Scientist: How does a nanobody grip a patch of greasy methionines and aromatic rings that also holds exposed loop backbone and positive charges? That is the problem posed by our target, a bacterial TfoX N-terminal domain-containing protein.

The target sequence is: MSRQFADHICDVLSPLGPVTARAMFGGFGIYLDGLMFGLIAWDTLFLKADDGNRAMFEDAGAARFKPWEDRPMTMPYWEVPADVLEDGAQLCAWGRAAFDAALRTRKPKSKRTGKGRR

The starting nanobody is: QVQLQESGGGLVQAGGSLRLSCAASGTISSFLAWGWYRQAPGKEREFVATIYWNGRTYYADSVKGRFTISRDNAKNTVYLQMNSLKPEDTAVYYCAVLILSSGGGFGSRDYWGQGTQVTVSS

Backbone model:
Amino acid sequence: MSRQFADHICDVLSPLGPVTARAMFGGFGIYLDGLMFGLIAWDTLFLKADDGNRAMFEDAGAARFKPWEDRPMTMPYWEVPADVLEDGAQLCAWGRAAFDAALRTRKPKSKRTGKGRR
Amino acid sequence: QVQLQESGGGLVQAGGSLRLSCAASGTISSFLAWGWYRQAPGKEREFVATIYWNGRTYYADSVKGRFTISRDNAKNTVYLQMNSLKPEDTAVYYCAVLILSSGGGFGSRDYWGQGTQVTVSS
């Protein structure tokens, strides 16, 4: 049902790396490096959000974004508004922020690489 | 940690009905999706129905209009009401839940029951 939409999202997000969609529960999980950072259900994209990426959305003028209701902190997925979906650069920025949020919530050491220790 | 237990399977004649139950041990306070898959002998496991965290439901085309998924939050249980059963619905039915968790891997984790057999005779 949503495969064409899922393929489109992965294509738009390809600057982040080899983003994949995995069919699950009638929708799609959106993954990078084995880590789920998005969900597609009912042809709607939801991206992982936390306090660490809220300011980015405010800077982008996304004043109307709404974190998902499950209030304390479980299930922090935000519905991506239509104007963001239609702007590939903005969607990539949101996708990157969502992936960073998923990395922050992962319990084991992240795949922090590059600079090493000083 | 979540354990799922299915019940309600059995033998039924074509055109009949069954209601499957999936009870979770422990609290499922934060799931993304909770639903049913099935697997017939020699076939790949296929999606049947799900209820999402926001209460909306989704069905495979092959069962739409015949099956209904529902949840009883107080009993920590999901149900699959199966009406107008056909021989091709014969399968082992698995309950599964997707939970956002940091405990076992990369951001989310699915848990599966052991399955319950549904056999629809012609």

Colleague: Every structure and outcome we discuss is computed, not measured. Numbering runs sequentially along each chain, without an antibody scheme. At the start, the target's Phe25, in a loop, lies against the binder's Ala33, Tyr37, Phe47, Thr50, Ala96 and Leu98. The binder's CDR2 loop reaches target Trp42, while CDR1 and CDR3 meet the target's Met75 to Tyr77 stretch. Each round edits the template, meaning the best design so far.

Scientist: Binder Thr50, in CDR2, rests against target Phe25. What does Thr50Pro do?

Colleague: It ranks far lower than the starting design, and no reliable binding arrangement emerges. Proline removes a backbone NH and restricts the chain's shape, so it may distort the surface that receives the ring.

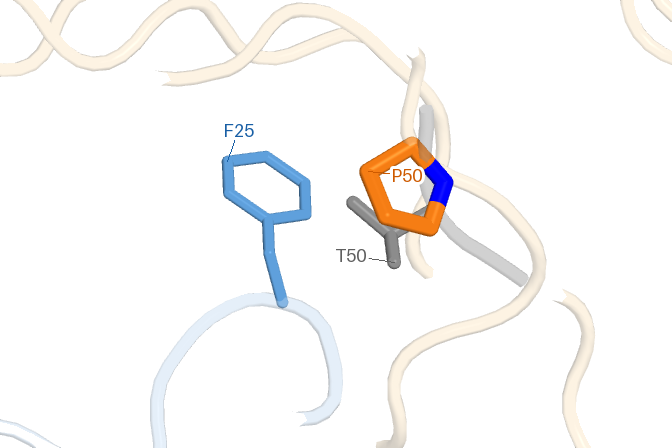
Thr50Pro beside target Phe25, with the old side chain in gray, the new one in orange and the target in blue. Throughout, dashed lines are the polar contacts of just the one model drawn; only those that persist from model to model count as bonds in the text.

Scientist: And Val97His in CDR3? That valine only grazes target Phe25.

Colleague: The edit is predicted to be very harmful, leaving the binder's placement uncertain. So faint a contact hardly explains that; perhaps the larger, polar histidine disturbs the nanobody's own packing at the base of CDR3.

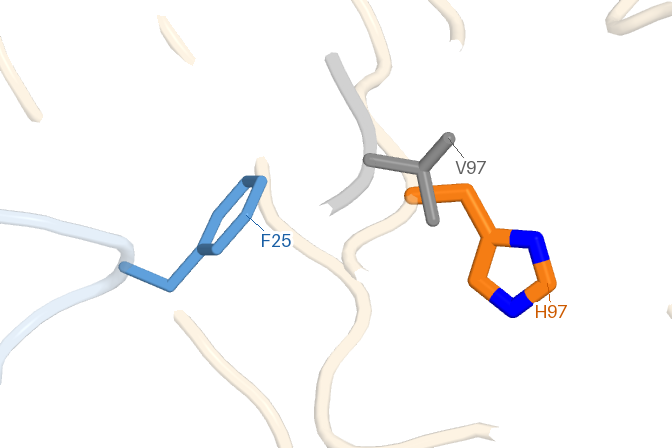
Val97His near target Phe25.

Scientist: In CDR2, Tyr52 hydrogen-bonds to the backbone of target Phe25 and Gly27 and leans on Ala41 and Trp42. How does Tyr52Thr fare?

Colleague: It underperforms badly in silico, with no dependable pose. Threonine keeps a hydroxyl, but probably lacks the reach to bridge the target's loop backbone and the neighboring hydrophobic surface.

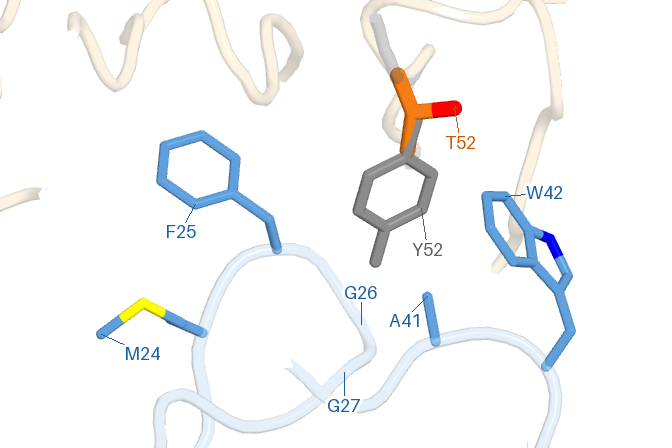
Tyr52Thr laid onto the template's pose, with target Phe25, Gly27, Ala41 and Trp42.

Scientist: What about Phe106Glu, where the CDR3 ring lies against target Leu35?

Colleague: That ranks higher and becomes the template. The glutamate only brushes target Leu35 and Arg106. Elsewhere, binder Leu98 gains contact with target Met36, and binder Tyr52 loses its hydrogen bond to target Gly27. A negative charge may suit this basic edge of the site, but no salt bridge appears, so the contacts leave the gain partly unexplained.

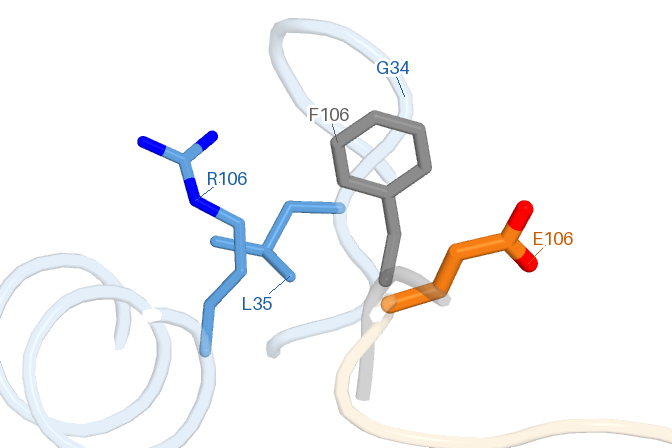
Phe106Glu with target Gly34, Leu35 and Arg106.

Scientist: Nearby in CDR3, Gly104 skims target Thr105, Arg106 and Pro108. What happens with Gly104Arg?

Colleague: It ranks about level, so the template keeps glycine. The arginine makes just a glancing contact with target Thr105, which suggests that its long side chain finds no partner.

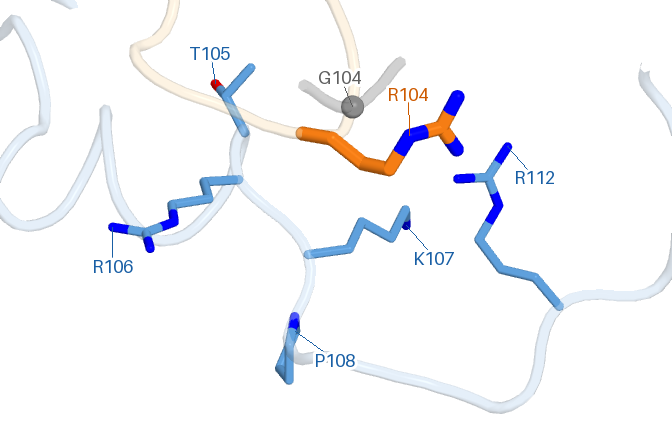
Gly104Arg alongside target Thr105, Arg106, Lys107 and Pro108.

Scientist: Ser108, also in CDR3, has a faint contact with target Met36. How does Ser108Glu compare?

Colleague: It is predicted to stabilize the complex, and the template now carries Phe106Glu + Ser108Glu. The new glutamate forms a salt bridge with target Lys48 and hydrogen-bonds to target Tyr77 while lying against it. Binder Leu32 and Leu100 also pick up contact with target Met75. The carboxylate probably reaches polar partners that the short, neutral serine cannot.

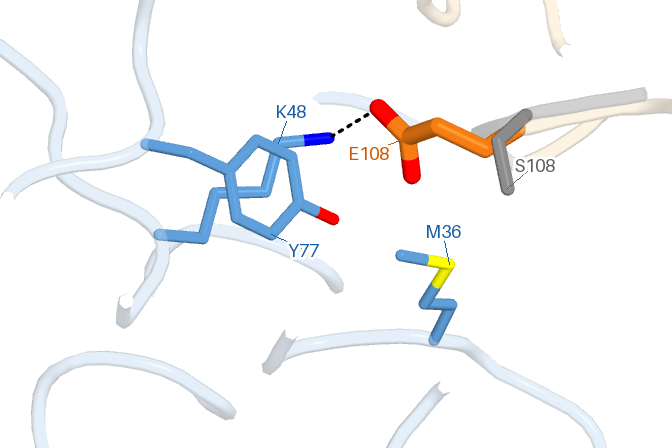
Ser108Glu with target Met36, Lys48 and Tyr77.

Scientist: At the end of CDR1, Gly35 is just within reach of target Phe25. What comes of Gly35Phe?

Colleague: It ranks far below the template, and the model cannot settle on a pose. Having no side chain here probably leaves room for the target's ring, and a phenylalanine could fill that space or crowd its binder neighbors.

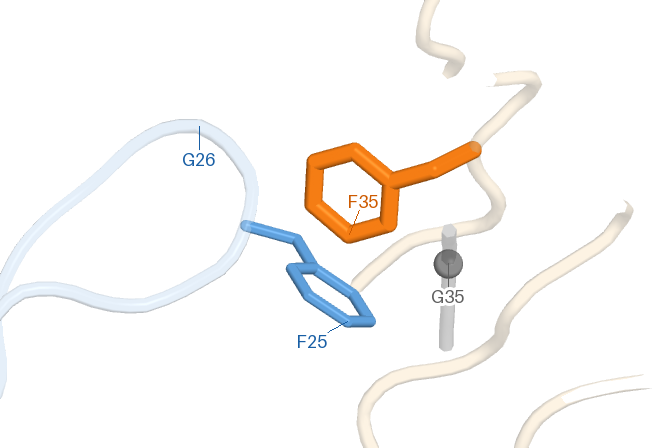
Gly35Phe near target Phe25 and Gly26.

Scientist: Binder Glu108 pairs with target Lys48 and Tyr77. What does Glu108Trp give?

Colleague: A large predicted destabilization, with no trustworthy geometry to inspect. Tryptophan cannot form the salt bridge, and its bulk may also be hard to accommodate.

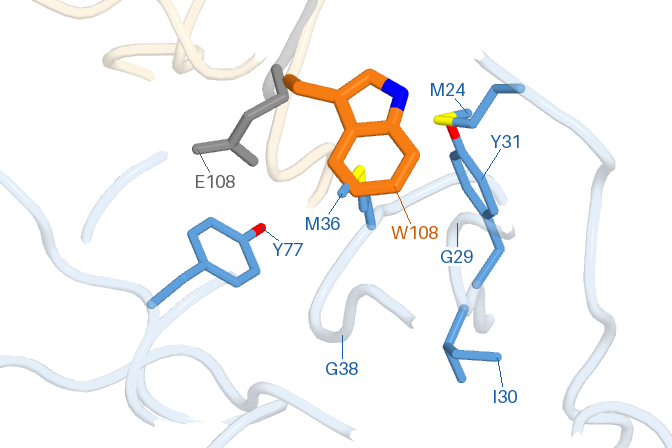
Glu108Trp superimposed on the template's pose, with target Met24, Tyr31, Met36 and Tyr77.

Scientist: Leu98 in CDR3 touches both Phe25 and Met36 of the target. And Leu98Val?

Colleague: It underperforms by a wide margin in silico. Valine retains target Phe25 but misses Met36, and binder Leu32 loses target Met75. Leucine's length and shape seem to matter, beyond simply being hydrophobic.

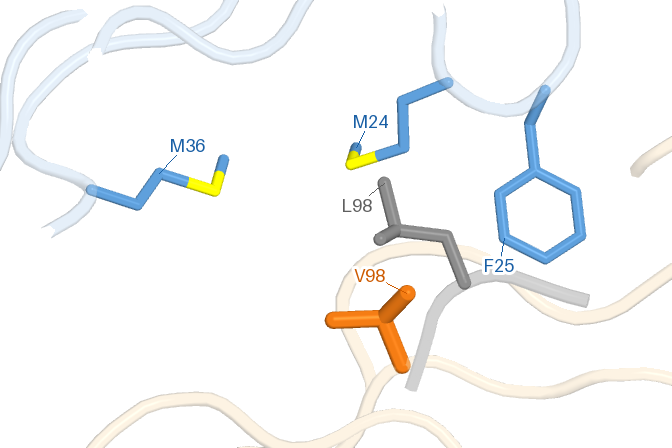
Leu98Val beside target Met24, Phe25 and Met36.

Scientist: In this template, binder Tyr52 bonds to the backbone of target Phe25 and contacts Ala41 and Trp42. How does Tyr52Lys rank?

Colleague: Far lower, and its docking is unresolved. Lysine is long and can donate hydrogen bonds, but a flexible, charged chain is probably a poor substitute for a flat ring on this surface.

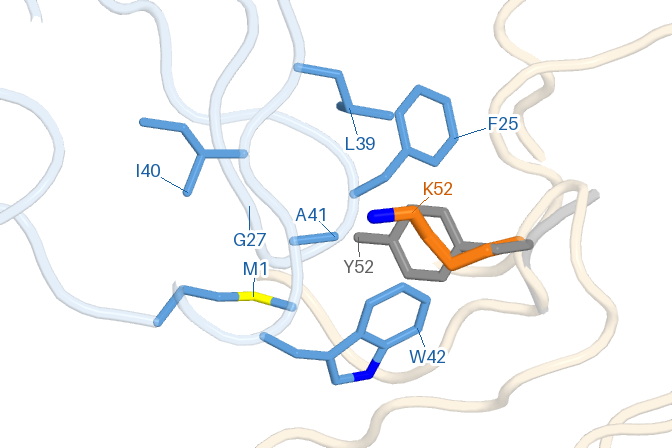
Tyr52Lys overlaid on the template's pose, with target Phe25, Leu39, Ala41 and Trp42.

Scientist: What about Leu98Ala, at the binder leucine that spans target Phe25 and Met36?

Colleague: It is predicted to be harmful, though less so than valine. Alanine keeps only Phe25. Binder Leu32 gains target Met24 and Met36, and binder Tyr52 settles against target Phe25. However, binder Leu32 and Leu100 lose target Met75, and the salt bridge to target Lys48 disappears. Both shorter side chains miss Met36; with alanine, the neighbors' rearrangement may partly compensate.

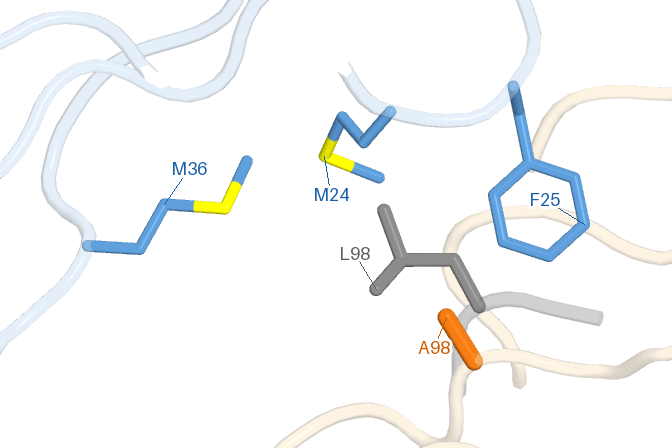
Leu98Ala with target Met24, Phe25 and Met36.

Scientist: And Tyr52Val, replacing the CDR2 ring that links target Phe25 with Ala41 and Trp42?

Colleague: That is predicted to destabilize the complex severely, and no convincing pose results. Taken with threonine and lysine, it suggests that a hydroxyl, length or hydrophobicity alone cannot replace tyrosine, which combines them.

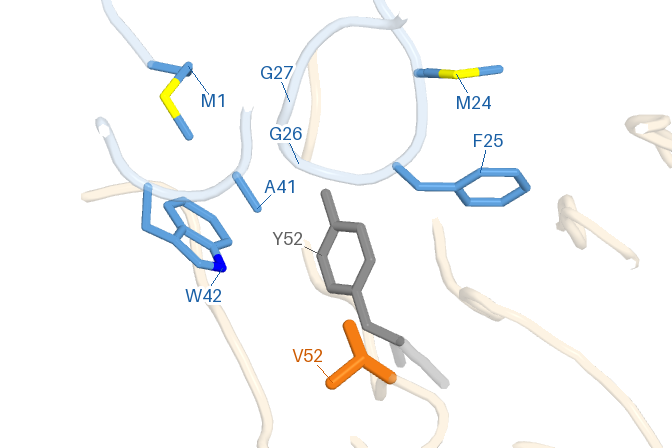
Tyr52Val among target Phe25, Gly27, Ala41 and Trp42.

Scientist: Gly105 in CDR3 shares a backbone-to-backbone hydrogen bond with target Arg106. What does Gly105Asn do?

Colleague: It is predicted to be harmless but brings no gain, so glycine stays. The hydrogen bond gives way to a light touch on Arg106, implying that this bond contributes little overall.

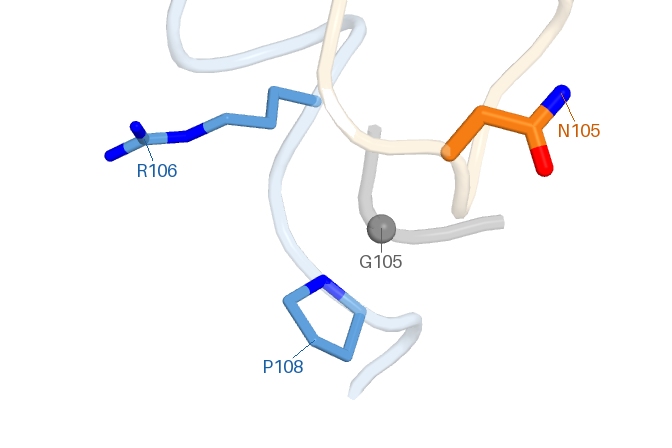
Gly105Asn near target Arg106 and Pro108.

Scientist: Thr57 in CDR2 sits at the fringe of target Trp42. How about Thr57Val?

Colleague: The ranking hardly moves, and the template is unchanged. Valine brushes Trp42 just as lightly. The two side chains have similar shapes, and the hydroxyl appears dispensable here.

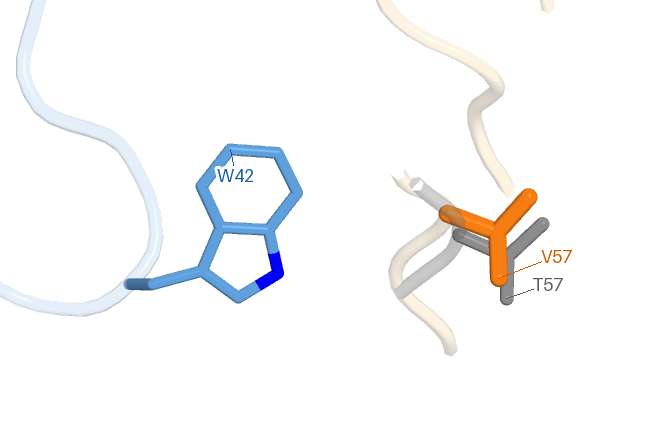
Thr57Val beside target Trp42.

Scientist: What follows from Glu108Gly, at the binder glutamate that engages target Lys48 and Tyr77?

Colleague: It ranks much lower. Glycine makes no lasting contact with the target, the binder shifts, and its Leu32 and Leu100 both lose target Met75. The acidic side chain may therefore help position the neighboring hydrophobic contacts as well.

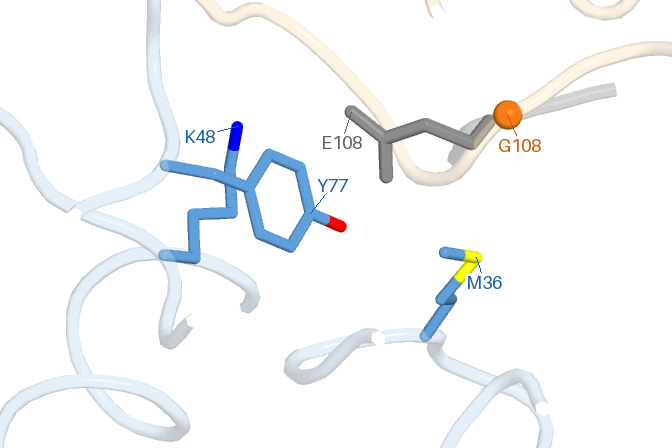
Glu108Gly with target Met36, Lys48 and Tyr77.

Scientist: And Glu108Asp, starting from those same contacts with target Lys48 and Tyr77?

Colleague: It performs on a par with the template in silico, so glutamate remains. Aspartate preserves the salt bridge and both interactions with Tyr77. Binder Trp53, Leu98 and Asp110 gain contacts with target Trp42, Met24 and Phe25, respectively, without net benefit. Set against serine, tryptophan and glycine, this suggests that the carboxylate matters more than its exact reach.

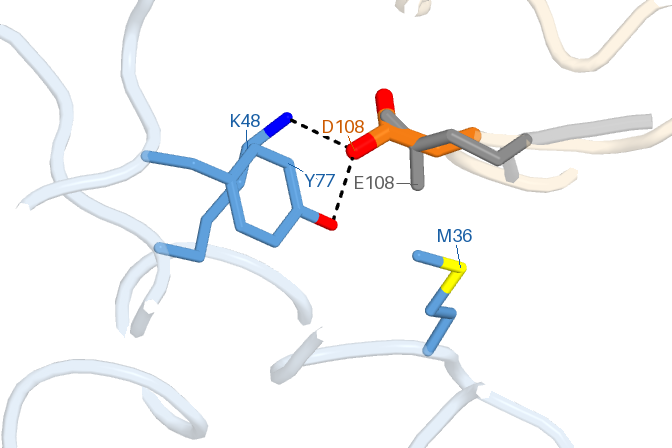
Glu108Asp alongside target Met36, Lys48 and Tyr77.

Scientist: Gly103 in CDR3 lightly meets target Thr105 and Arg106. How does the Gly103Ile round go?

Colleague: The edit is predicted to be neutral and is not carried forward. Isoleucine only grazes Thr105, apparently finding no hydrophobic pocket to fill.

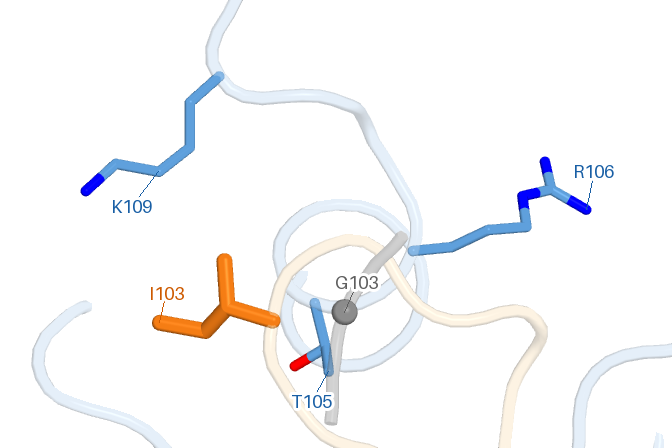
Gly103Ile near target Thr105, Arg106 and Lys109.

Scientist: Leu100 in CDR3 lies across target Met75, Pro76 and Tyr77. What does Leu100Arg change?

Colleague: It ranks about the same, so leucine stays. Arginine keeps contact with target Pro76 and hydrogen-bonds to the backbone of target Ala49 and Pro76. Binder Leu32 and Trp53 gain target Pro76, and binder Tyr52 gains target Leu39. Meanwhile, binder Leu32 loses target Met75, and binder Tyr58 loses its bond to the backbone of target Met1. The gains and losses plausibly cancel.

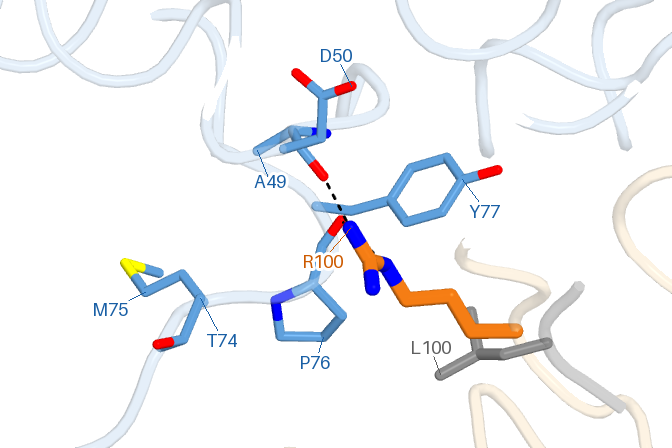
Leu100Arg with target Ala49, Met75, Pro76 and Tyr77.

Scientist: Which design comes out best overall?

Colleague: The one carrying Phe106Glu + Ser108Glu. It ranks far higher than the start, with moderate confidence in its predicted interface.

Its sequence is: QVQLQESGGGLVQAGGSLRLSCAASGTISSFLAWGWYRQAPGKEREFVATIYWNGRTYYADSVKGRFTISRDNAKNTVYLQMNSLKPEDTAVYYCAVLILSSGGGEGERDYWGQGTQVTVSS

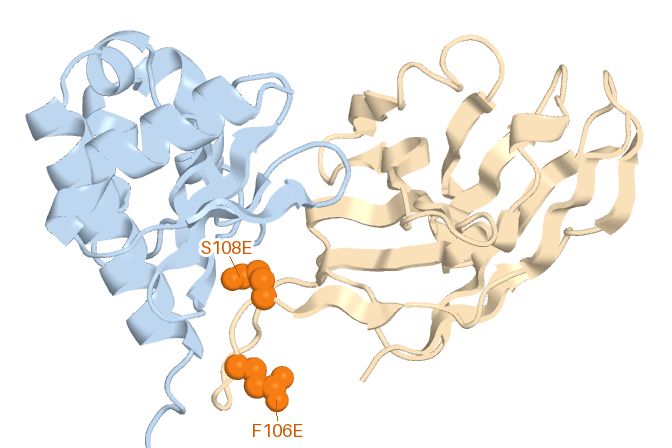
The whole complex, with the target in pale blue, the binder in pale orange and the Phe106Glu + Ser108Glu side chains as orange spheres.

Scientist: So what does this target want from a binder?

Colleague: The predictions favor a cradle for target Phe25, lined by binder Ala33, Tyr37, Phe47, Thr50, Ala96 and Leu98, though of these only Thr50 and Leu98 are tested by edits. They favor leucine at binder position 98, reaching target Met36, and tyrosine at 52, joining a backbone hydrogen bond to contact with target Ala41 and Trp42. They also favor a carboxylate at binder position 108, either glutamate or aspartate, facing target Lys48 and Tyr77, and glutamate over phenylalanine at binder position 106.

Binder positions 57, 100 and 103 to 105 each tolerate the one replacement tried, without gain. The edits to avoid, by these predictions, are proline at 50, histidine at 97, phenylalanine at 35, a shorter side chain at 98, and those that remove the ring at 52 or the negative charge at 108.